# Fitting a nanobody to a Stappiaceae surface antigen domain

A glutamate on a helix, with a tyrosine one turn to one side and a leucine one turn to the other, marked the middle of this site. The target was a surface antigen domain-containing protein from Stappiaceae, and the binder was a nanobody (VHH). All structures and binding outcomes here were computed, not measured.

Target sequence: MSVQDTLVSLQEPAAAETRKPASKLQASDKYRAESTLQAALEKSVSGKDRSWRNPSSGASGTITPLKTWKNTSGDFCRSYRERIKLADGRMISRRGVACRTADAVWKAA

Starting nanobody: QLQLVESGGGLVQAGGSMRLSCAASRNFIFYVMGWHRQAPGKQRELVAKITNRKTYAADSVKGRFTISRDNTKNTVYLQMNSLKVEDTAVYYCAAESFVFREPYWGQGTQVTVSS

Co-folded model of the target and the binder:
């Protein structure tokens, strides 16, 4: 199960004339979302959002840090809300939790 | 778009050395970078991984393989020493974000170790 299903198959897509609006995040969206999430968790106070927009795909997203606490190992953790507008216009809202590692990079709990 | 391109594979005699490179199209500081390999008829397995501060190598290659990175070139390396026939595989560069955990894969480079 690959992240990018561009493997050669018996039924090759006619990408140029059959492009459909994206119904999920593309790889370039995910890179922007990851960078934005890391910046929001590291730099934003709770309630202050940080956004990204991918002009190539038409997708956008917003990260809002919510609660900050220290876990039993002494690591700082934060909950957050993520809102994503997909290229086809659909909206996704979800919540997550991540904890700060010694590398100053936040990792999903 | 984080694109990964492997290079450096080829044919090498047992006991020899080889260095693989993985060039990333953008910085990867928020990603665990790694090398995986898949031998014919086997499942893909983790070989080594590196974060900003830490490295890991699988027990089967520990002491023989070293992963490293050059952030200025957006490149990850796998130095393979004391190669064995059982190291023969396609080697894939991978990037896995710390939060979303969805991996990005390169196309792979073949390493063939002959006795």

Numbering is sequential along each chain and follows no antibody scheme. The glutamate was target Glu34, and the tyrosine was target Tyr31, not to be confused with the binder's own Tyr31. The binder's CDR1 and CDR3 loops met that helix, while CDR2 touched target Ala102 and Asp103. Each mutant was made from and compared with the parent, meaning the best design up to that point.

## Y31V

Y31V seemed to diminish predicted affinity sharply and was dropped. Binder Tyr31, in CDR1, had rested against target Tyr31 and Glu34. A short, branched valine probably could not reach across both as the ring had, although the mutant gave no reliable pose to confirm this.

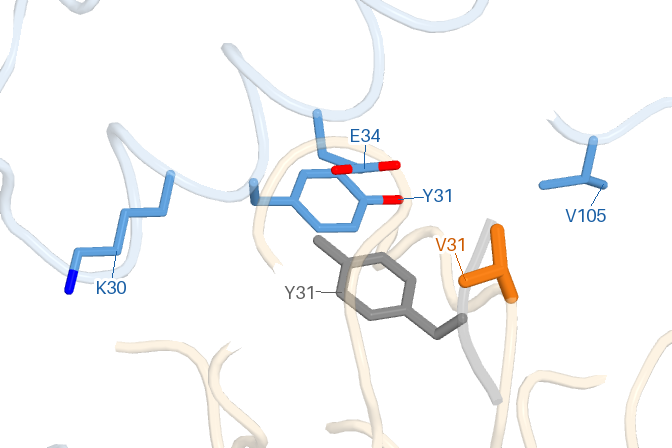
Y31V is overlaid on the parent's pose, with the old side chain gray, the new one orange, and target Lys30, Tyr31, Glu34 and Val105 blue. Throughout, dashed lines are the polar contacts of just the one model drawn; the text counts only contacts that most of the models share.

## F30S and Y104M

In this model, F30S with Y104M appeared to leave the binder worse at binding, and neither was kept. Binder Phe30, in CDR1, had covered target Glu34, Ser35, Gln38 and Val105, while Tyr104, in CDR3, had met target Ala27. The mutant could not be placed with confidence, and losing either ring could have been responsible.

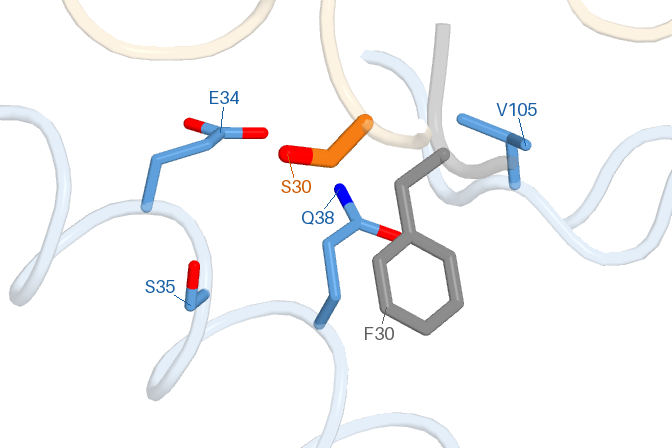
F30S is shown beside target Glu34, Ser35, Gln38 and Val105.

## N27L

The sequence containing N27L was predicted to bind more loosely, so the parent stayed. Asn27, in CDR1, had hydrogen-bonded to target Tyr31 through both backbone and side chain. A small polar residue may have suited this part of the loop better than leucine, but the mutant's pose was too uncertain to show why.

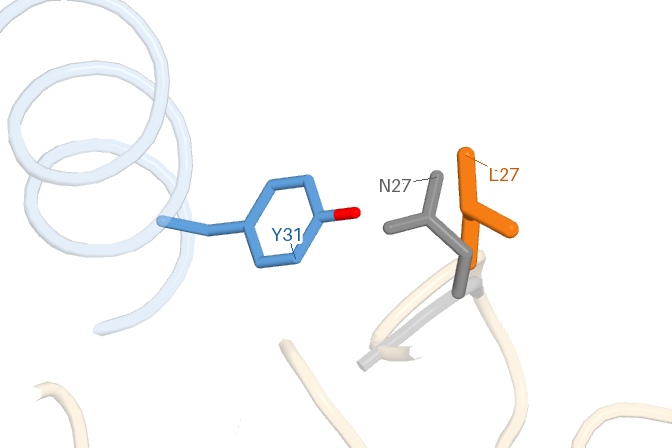
N27L is superimposed on the parent's pose next to target Tyr31.

## N52Y

N52Y seemed to weaken modelled binding greatly and was discarded. Asn52, in CDR2, had sat against Asp103 in a target loop. No dependable pose emerged, though one possibility is that the much larger tyrosine crowded this edge of the interface.

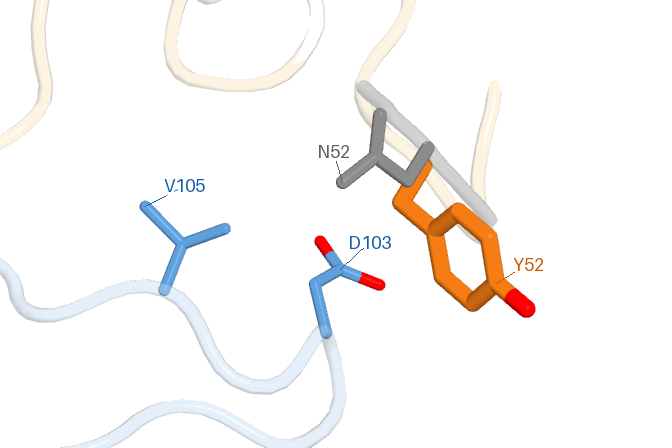
N52Y is laid over the parent's pose near target Asp103 and Val105.

## Y104G

In the prediction, Y104G left the nanobody far worse at binding, and tyrosine was retained. Binder Tyr104 had leaned on target Ala27. Glycine removes the side chain and frees the backbone, either of which might have unsettled the end of CDR3. The mutant's position on the target was unresolved.

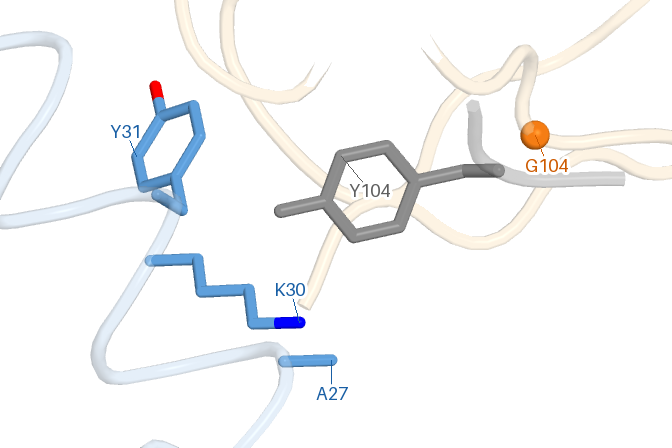
Y104G appears with target Ala27, Lys30 and Tyr31.

## R53Y and Y104F

The sequence containing R53Y and Y104F was expected to bind less tightly and was set aside. Arg53, in CDR2, had touched target Ala102 and Asp103, and binder Tyr104 had touched target Ala27. The pair removed a positive charge near an aspartate and a hydroxyl near the helix. Their effects could not be separated, and no trustworthy pose resulted.

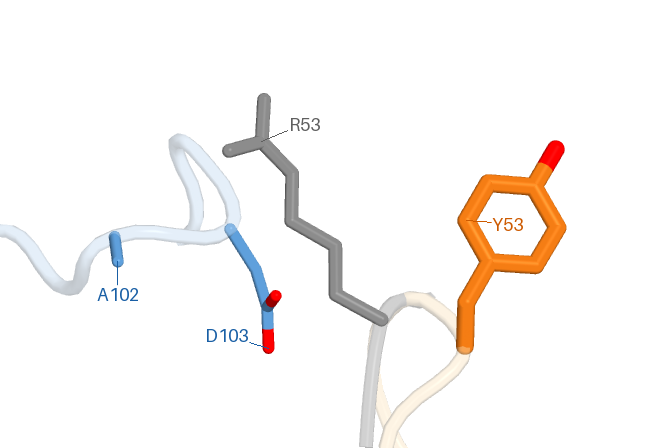
R53Y is overlaid on the parent's pose beside target Ala102 and Asp103.

## R101V

R101V seemed to lower computed affinity and was not carried forward. Arg101, in CDR3, had hydrogen-bonded to the backbone of target Ala108. Valine's side chain has neither the reach nor a donor group for that bond, a plausible cost that the uncertain mutant pose could not confirm.

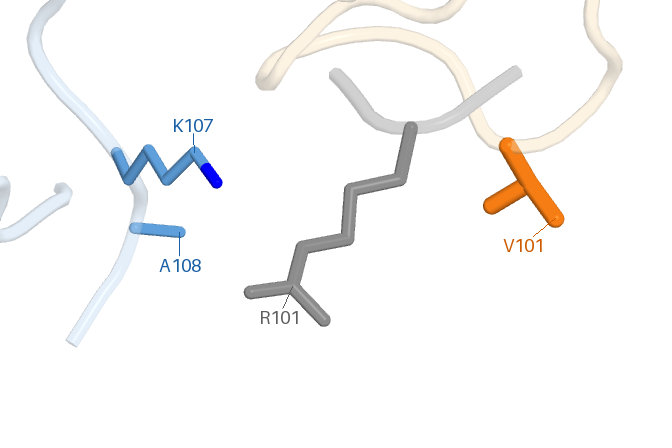
R101V is shown near target Lys107 and Ala108.

## R101Y and Y104A

As modelled, R101Y with Y104A made the binder much worse at binding, and the parent stood. The pair replaced the arginine bonded to target Ala108 and the ring lying on target Ala27, leaving no convincing pose. Both binder positions had already been sensitive to single mutations, so either could have contributed.

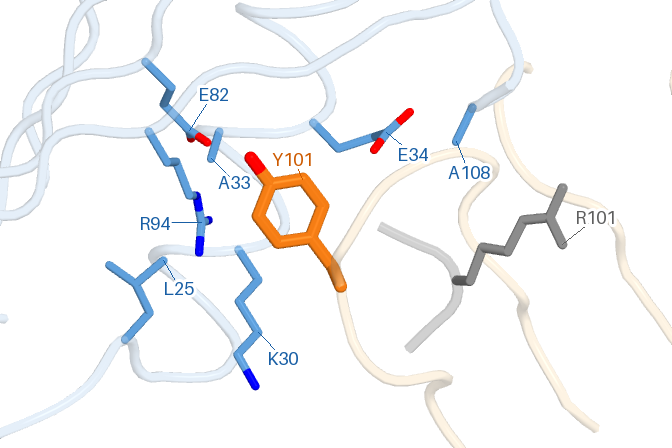
R101Y is laid over the parent's pose among target residues including Lys30, Glu34, Glu82, Arg94 and Ala108.

## N27V and F30L

The sequence containing N27V and F30L was predicted to bind far more loosely and was dropped. In the parent, binder Asn27 had bonded to target Tyr31, and binder Phe30 had bridged the target's helix and Val105. Two aliphatic replacements may have spoiled the fit of CDR1, but their contacts could not be reliably modelled.

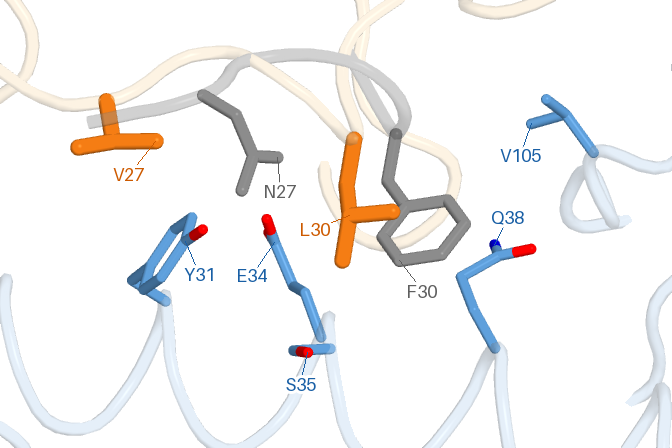
N27V and F30L appear with target Tyr31, Glu34, Ser35, Gln38 and Val105.

## F100Y

F100Y seemed to enhance predicted affinity, and this mutant became the parent. Phe100, in CDR3, had lain against target Ala33, Glu34 and Glu82. Tyrosine kept all three contacts and added a hydrogen bond to Glu82, on a target strand. The gain probably came from offering that carboxylate a hydroxyl without giving up the ring. Elsewhere, binder Arg53 lost contact with target Ala102.

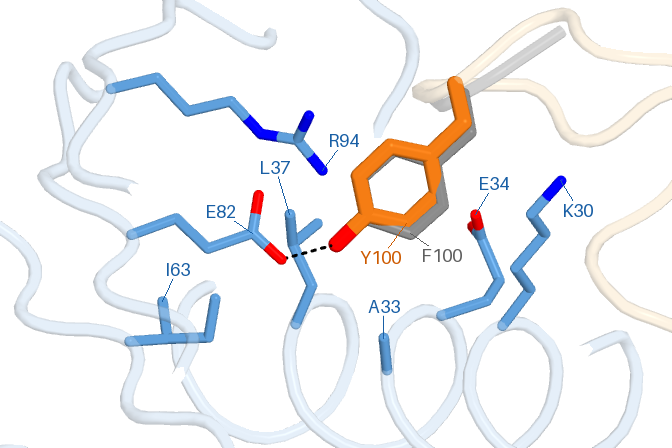
F100Y is shown among target residues including Ala33, Glu34, Glu82 and Arg94.

## S97G

In this model, S97G appeared to leave the binder far better at binding, and it joined F100Y in the parent. Ser97, in CDR3, had touched and hydrogen-bonded to target Glu34, whereas glycine only grazed it. In exchange, the backbones of binder Phe98 and Val99 each gained a hydrogen bond to Glu34.

Removing the serine side chain probably let the loop settle around the carboxylate, for which consecutive backbone NH groups make good partners. Binder Arg53 also regained target Ala102, while binder Phe30 lost its contact with target Glu34.

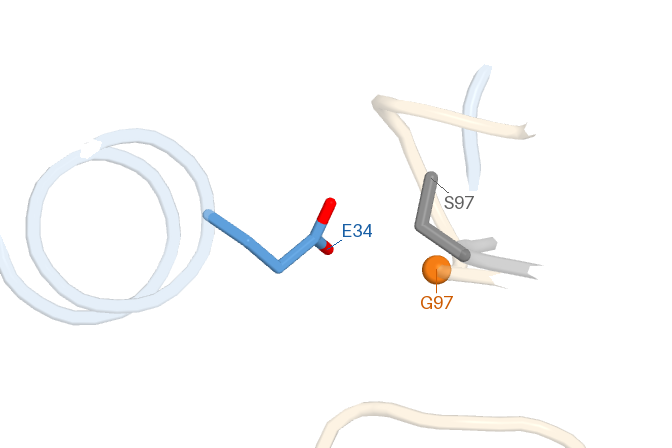
S97G is shown next to target Glu34.

## N27Y and V99N

The sequence containing N27Y and V99N was computed to bind much more loosely, and neither mutation was kept. Binder Asn27 had made a backbone hydrogen bond to target Tyr31. Binder Val99 had made one to target Glu34 while touching Leu37 and Ala108. A polar amide may have suited those nonpolar neighbours poorly, or the larger ring may have disturbed CDR1. No reliable pose was available to distinguish the two.

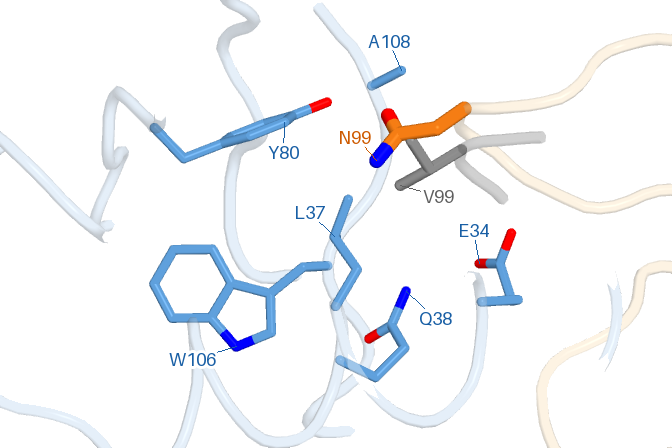
V99N is superimposed on the parent's pose with target Glu34, Leu37, Gln38, Tyr80, Trp106 and Ala108.

## I29G

I29G seemed to diminish modelled affinity, so isoleucine stayed. Ile29, in CDR1, had only brushed target Val105, and glycine made no lasting contact. Binder Tyr100 gained target Lys30, and binder Arg53 lost target Ala102. These small changes did not explain the result, which may have reflected a role for isoleucine in shaping its own loop.

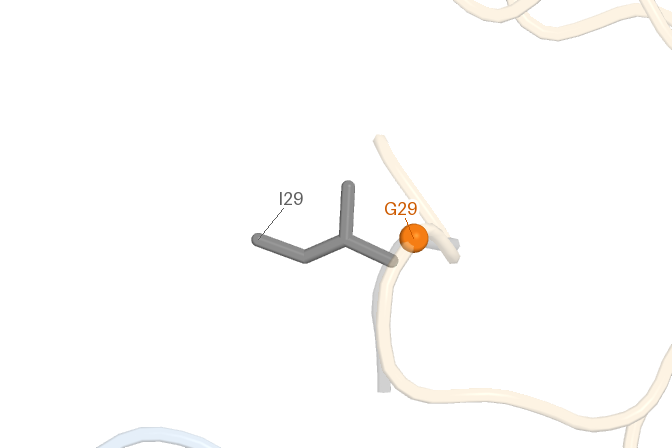
I29G is shown with the parent laid onto the mutant's pose and no target residue near enough to draw.

## Y31A and Y100Q

In the prediction, Y31A with Y100Q left the nanobody far worse at binding, and both were discarded. Binder Tyr31 had contacted target Tyr31 and Glu34, while binder Tyr100 had lain on target Ala33 and Glu34 and bonded to Glu34 and Glu82. Glutamine can form hydrogen bonds, but neither replacement offers an aromatic face. The pose became uncertain, and the loss could not be assigned to one mutation.

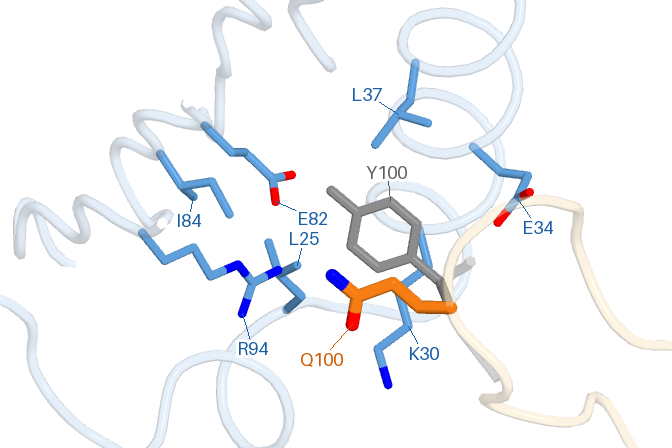
Y100Q is overlaid on the parent's pose among target residues including Glu34, Leu37, Glu82 and Arg94.

## E102F

The sequence containing E102F was predicted to bind about as tightly as the parent, which was retained. Glu102, in CDR3, had formed a salt bridge with target Lys30. Phenylalanine instead lay against target Ala27 and Lys30. The pose shifted, with binder Val99 gaining target Lys107 and binder Arg53 losing target Ala102. Lysine has a long hydrocarbon stem, so nonpolar contact may have roughly repaid the lost charge pair.

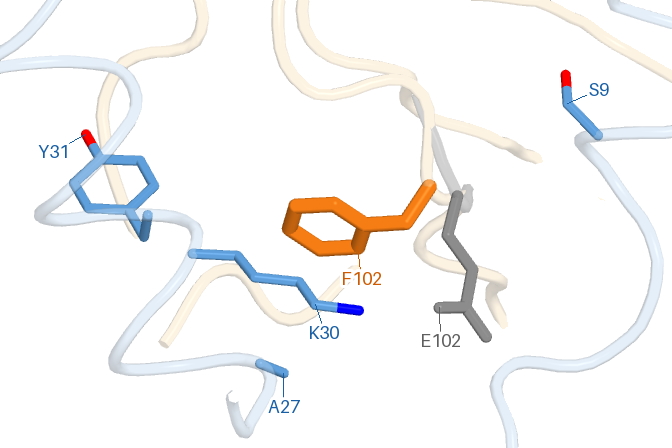
E102F appears with target Ser9, Ala27, Lys30 and Tyr31, with the parent laid onto the mutant's pose.

## N52G and V99F

N52G with V99F seemed to raise predicted affinity, and both entered the parent. Binder Phe99 kept valine's backbone bond to target Glu34 and its contacts with Leu37 and Ala108. It also pressed against target Glu34, Leu41, Tyr80, Ala98, Trp106 and Lys107, occupying a largely hydrophobic pocket between helix and strands. Next to it, binder Tyr100 gained target Leu25, Lys30 and Leu37.

CDR2 meanwhile lost most of its hold. Gly52 scarcely reached target Asp103, where asparagine had rested, and binder Arg53 left target Ala102 and Asp103. Binder Phe30 also lost target Ser35. Filling the pocket was a plausible source of the gain, but neither mutation was tested alone.

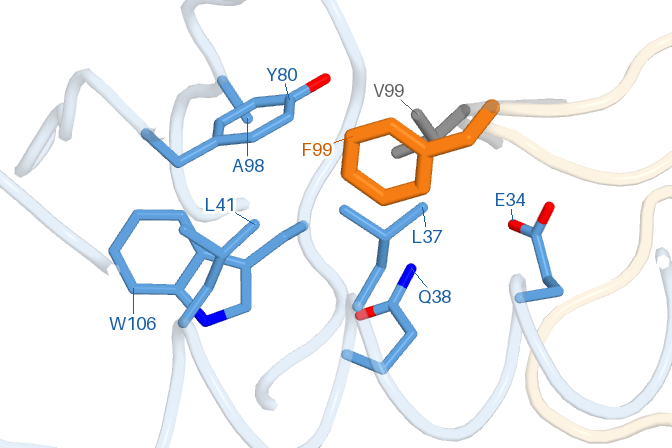
V99F is shown with target Glu34, Leu37, Gln38, Leu41, Tyr80, Ala98 and Trp106.

## N27W

As modelled, N27W made the binder worse at binding and was not adopted. Tryptophan preserved the backbone hydrogen bond from binder position 27 to target Tyr31 and added nothing, so the contacts did not account for the decline. As with N27L, the loop may have preferred a small polar residue.

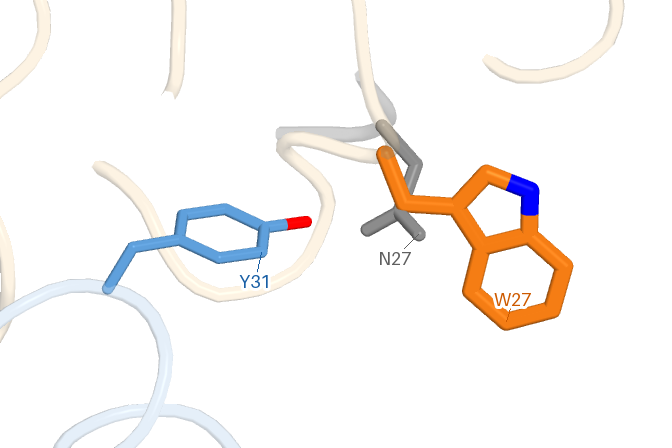
N27W is shown beside target Tyr31.

## A57Y

The sequence containing A57Y was expected to bind with essentially unchanged tightness, and alanine stayed. Neither residue at this CDR2 position made steady contact with the target, which probably explained the tolerance. Binder Gln1 picked up a contact with target Ala27 without evident benefit.

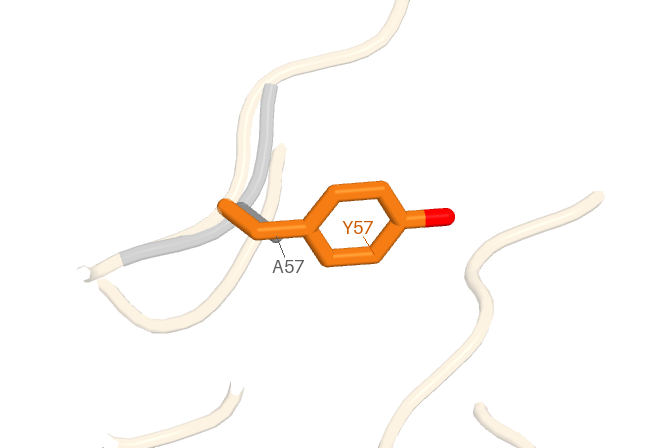
A57Y is shown with no target residue close enough to draw.

## F30H and F98V

F30H with F98V seemed to reduce computed affinity, leaving the parent in place. Binder His30 kept target Gln38 but lost Val105. Binder Val98 kept the backbone bond to target Glu34 but lost Val105 and Lys107. Both mutations thus uncovered the same nonpolar valine, a possible shared cause.

Elsewhere, binder Leu2, Phe28 and Tyr100 gained target Ala27, Tyr31 and Glu34, respectively. Binder Phe99 lost target Lys107, Tyr100 lost target Leu37, and Tyr104 lost a hydrogen bond to the backbone of target Tyr31.

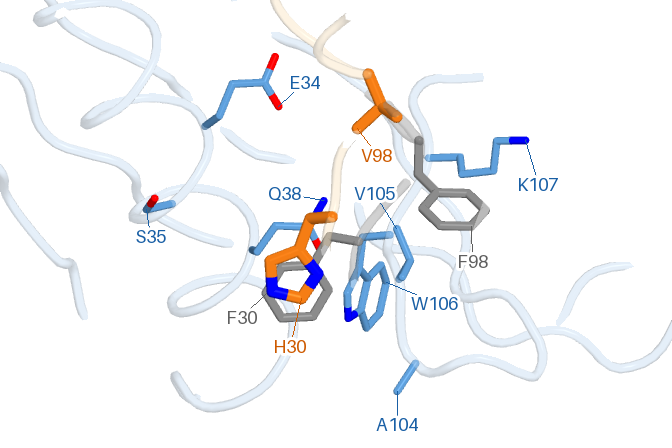
F30H and F98V appear among target residues including Glu34, Gln38, Val105 and Lys107.

## The design with N52G, S97G, V99F and F100Y

The best design overall carried these four mutations. It was predicted to bind far better than the starting nanobody, and its interface was modelled with confidence.

Final sequence: QLQLVESGGGLVQAGGSMRLSCAASRNFIFYVMGWHRQAPGKQRELVAKITGRKTYAADSVKGRFTISRDNTKNTVYLQMNSLKVEDTAVYYCAAEGFFYREPYWGQGTQVTVSS

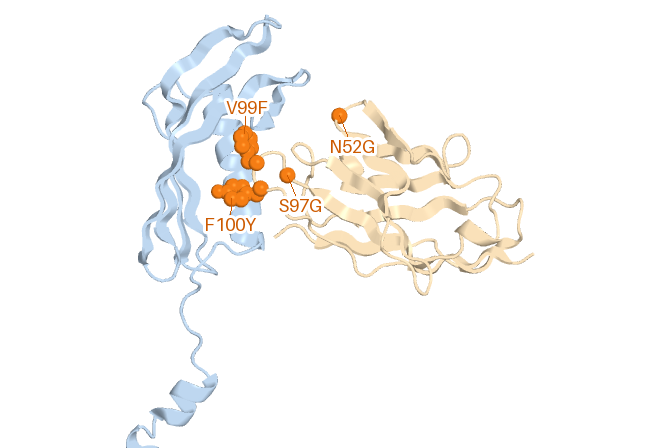
The whole complex is shown with the target pale blue, the binder pale orange, and N52G, S97G, V99F and F100Y marked by orange spheres.

## What this target wants from a binder

The predictions favored a CDR3 that held target Glu34 through the backbone of binder residues 98 to 100, with glycine at 97. They also favored three aromatic side chains along that stretch. Phe98 covered target Val105 and Lys107, and Phe99 occupied the pocket around target Leu37, Leu41, Tyr80 and Trp106. Tyr100 hydrogen-bonded to target Glu82 and Arg94, and was the only one of the three supported by a single mutation.

Around this core, the models favored keeping binder Asn27 and Tyr31 against target Tyr31, and binder Tyr104 where it bonded to the backbone of target Ala27 and Tyr31. Binder Phe30, over target Gln38 and Val105, also looked worth keeping, though it was only changed in pairs. Binder Ile29 and Arg101 had no firm contacts in the final model, yet replacing either had lowered predicted affinity. Binder position 57 tolerated tyrosine, and 102 accepted either glutamate or phenylalanine against target Lys30.

The predictions argued against shrinking the binder's interface aromatics, placing larger hydrophobic residues at its position 27, or putting a bulky ring at 52. On weaker evidence from a double mutant, they also disfavored a polar side chain at binder position 99.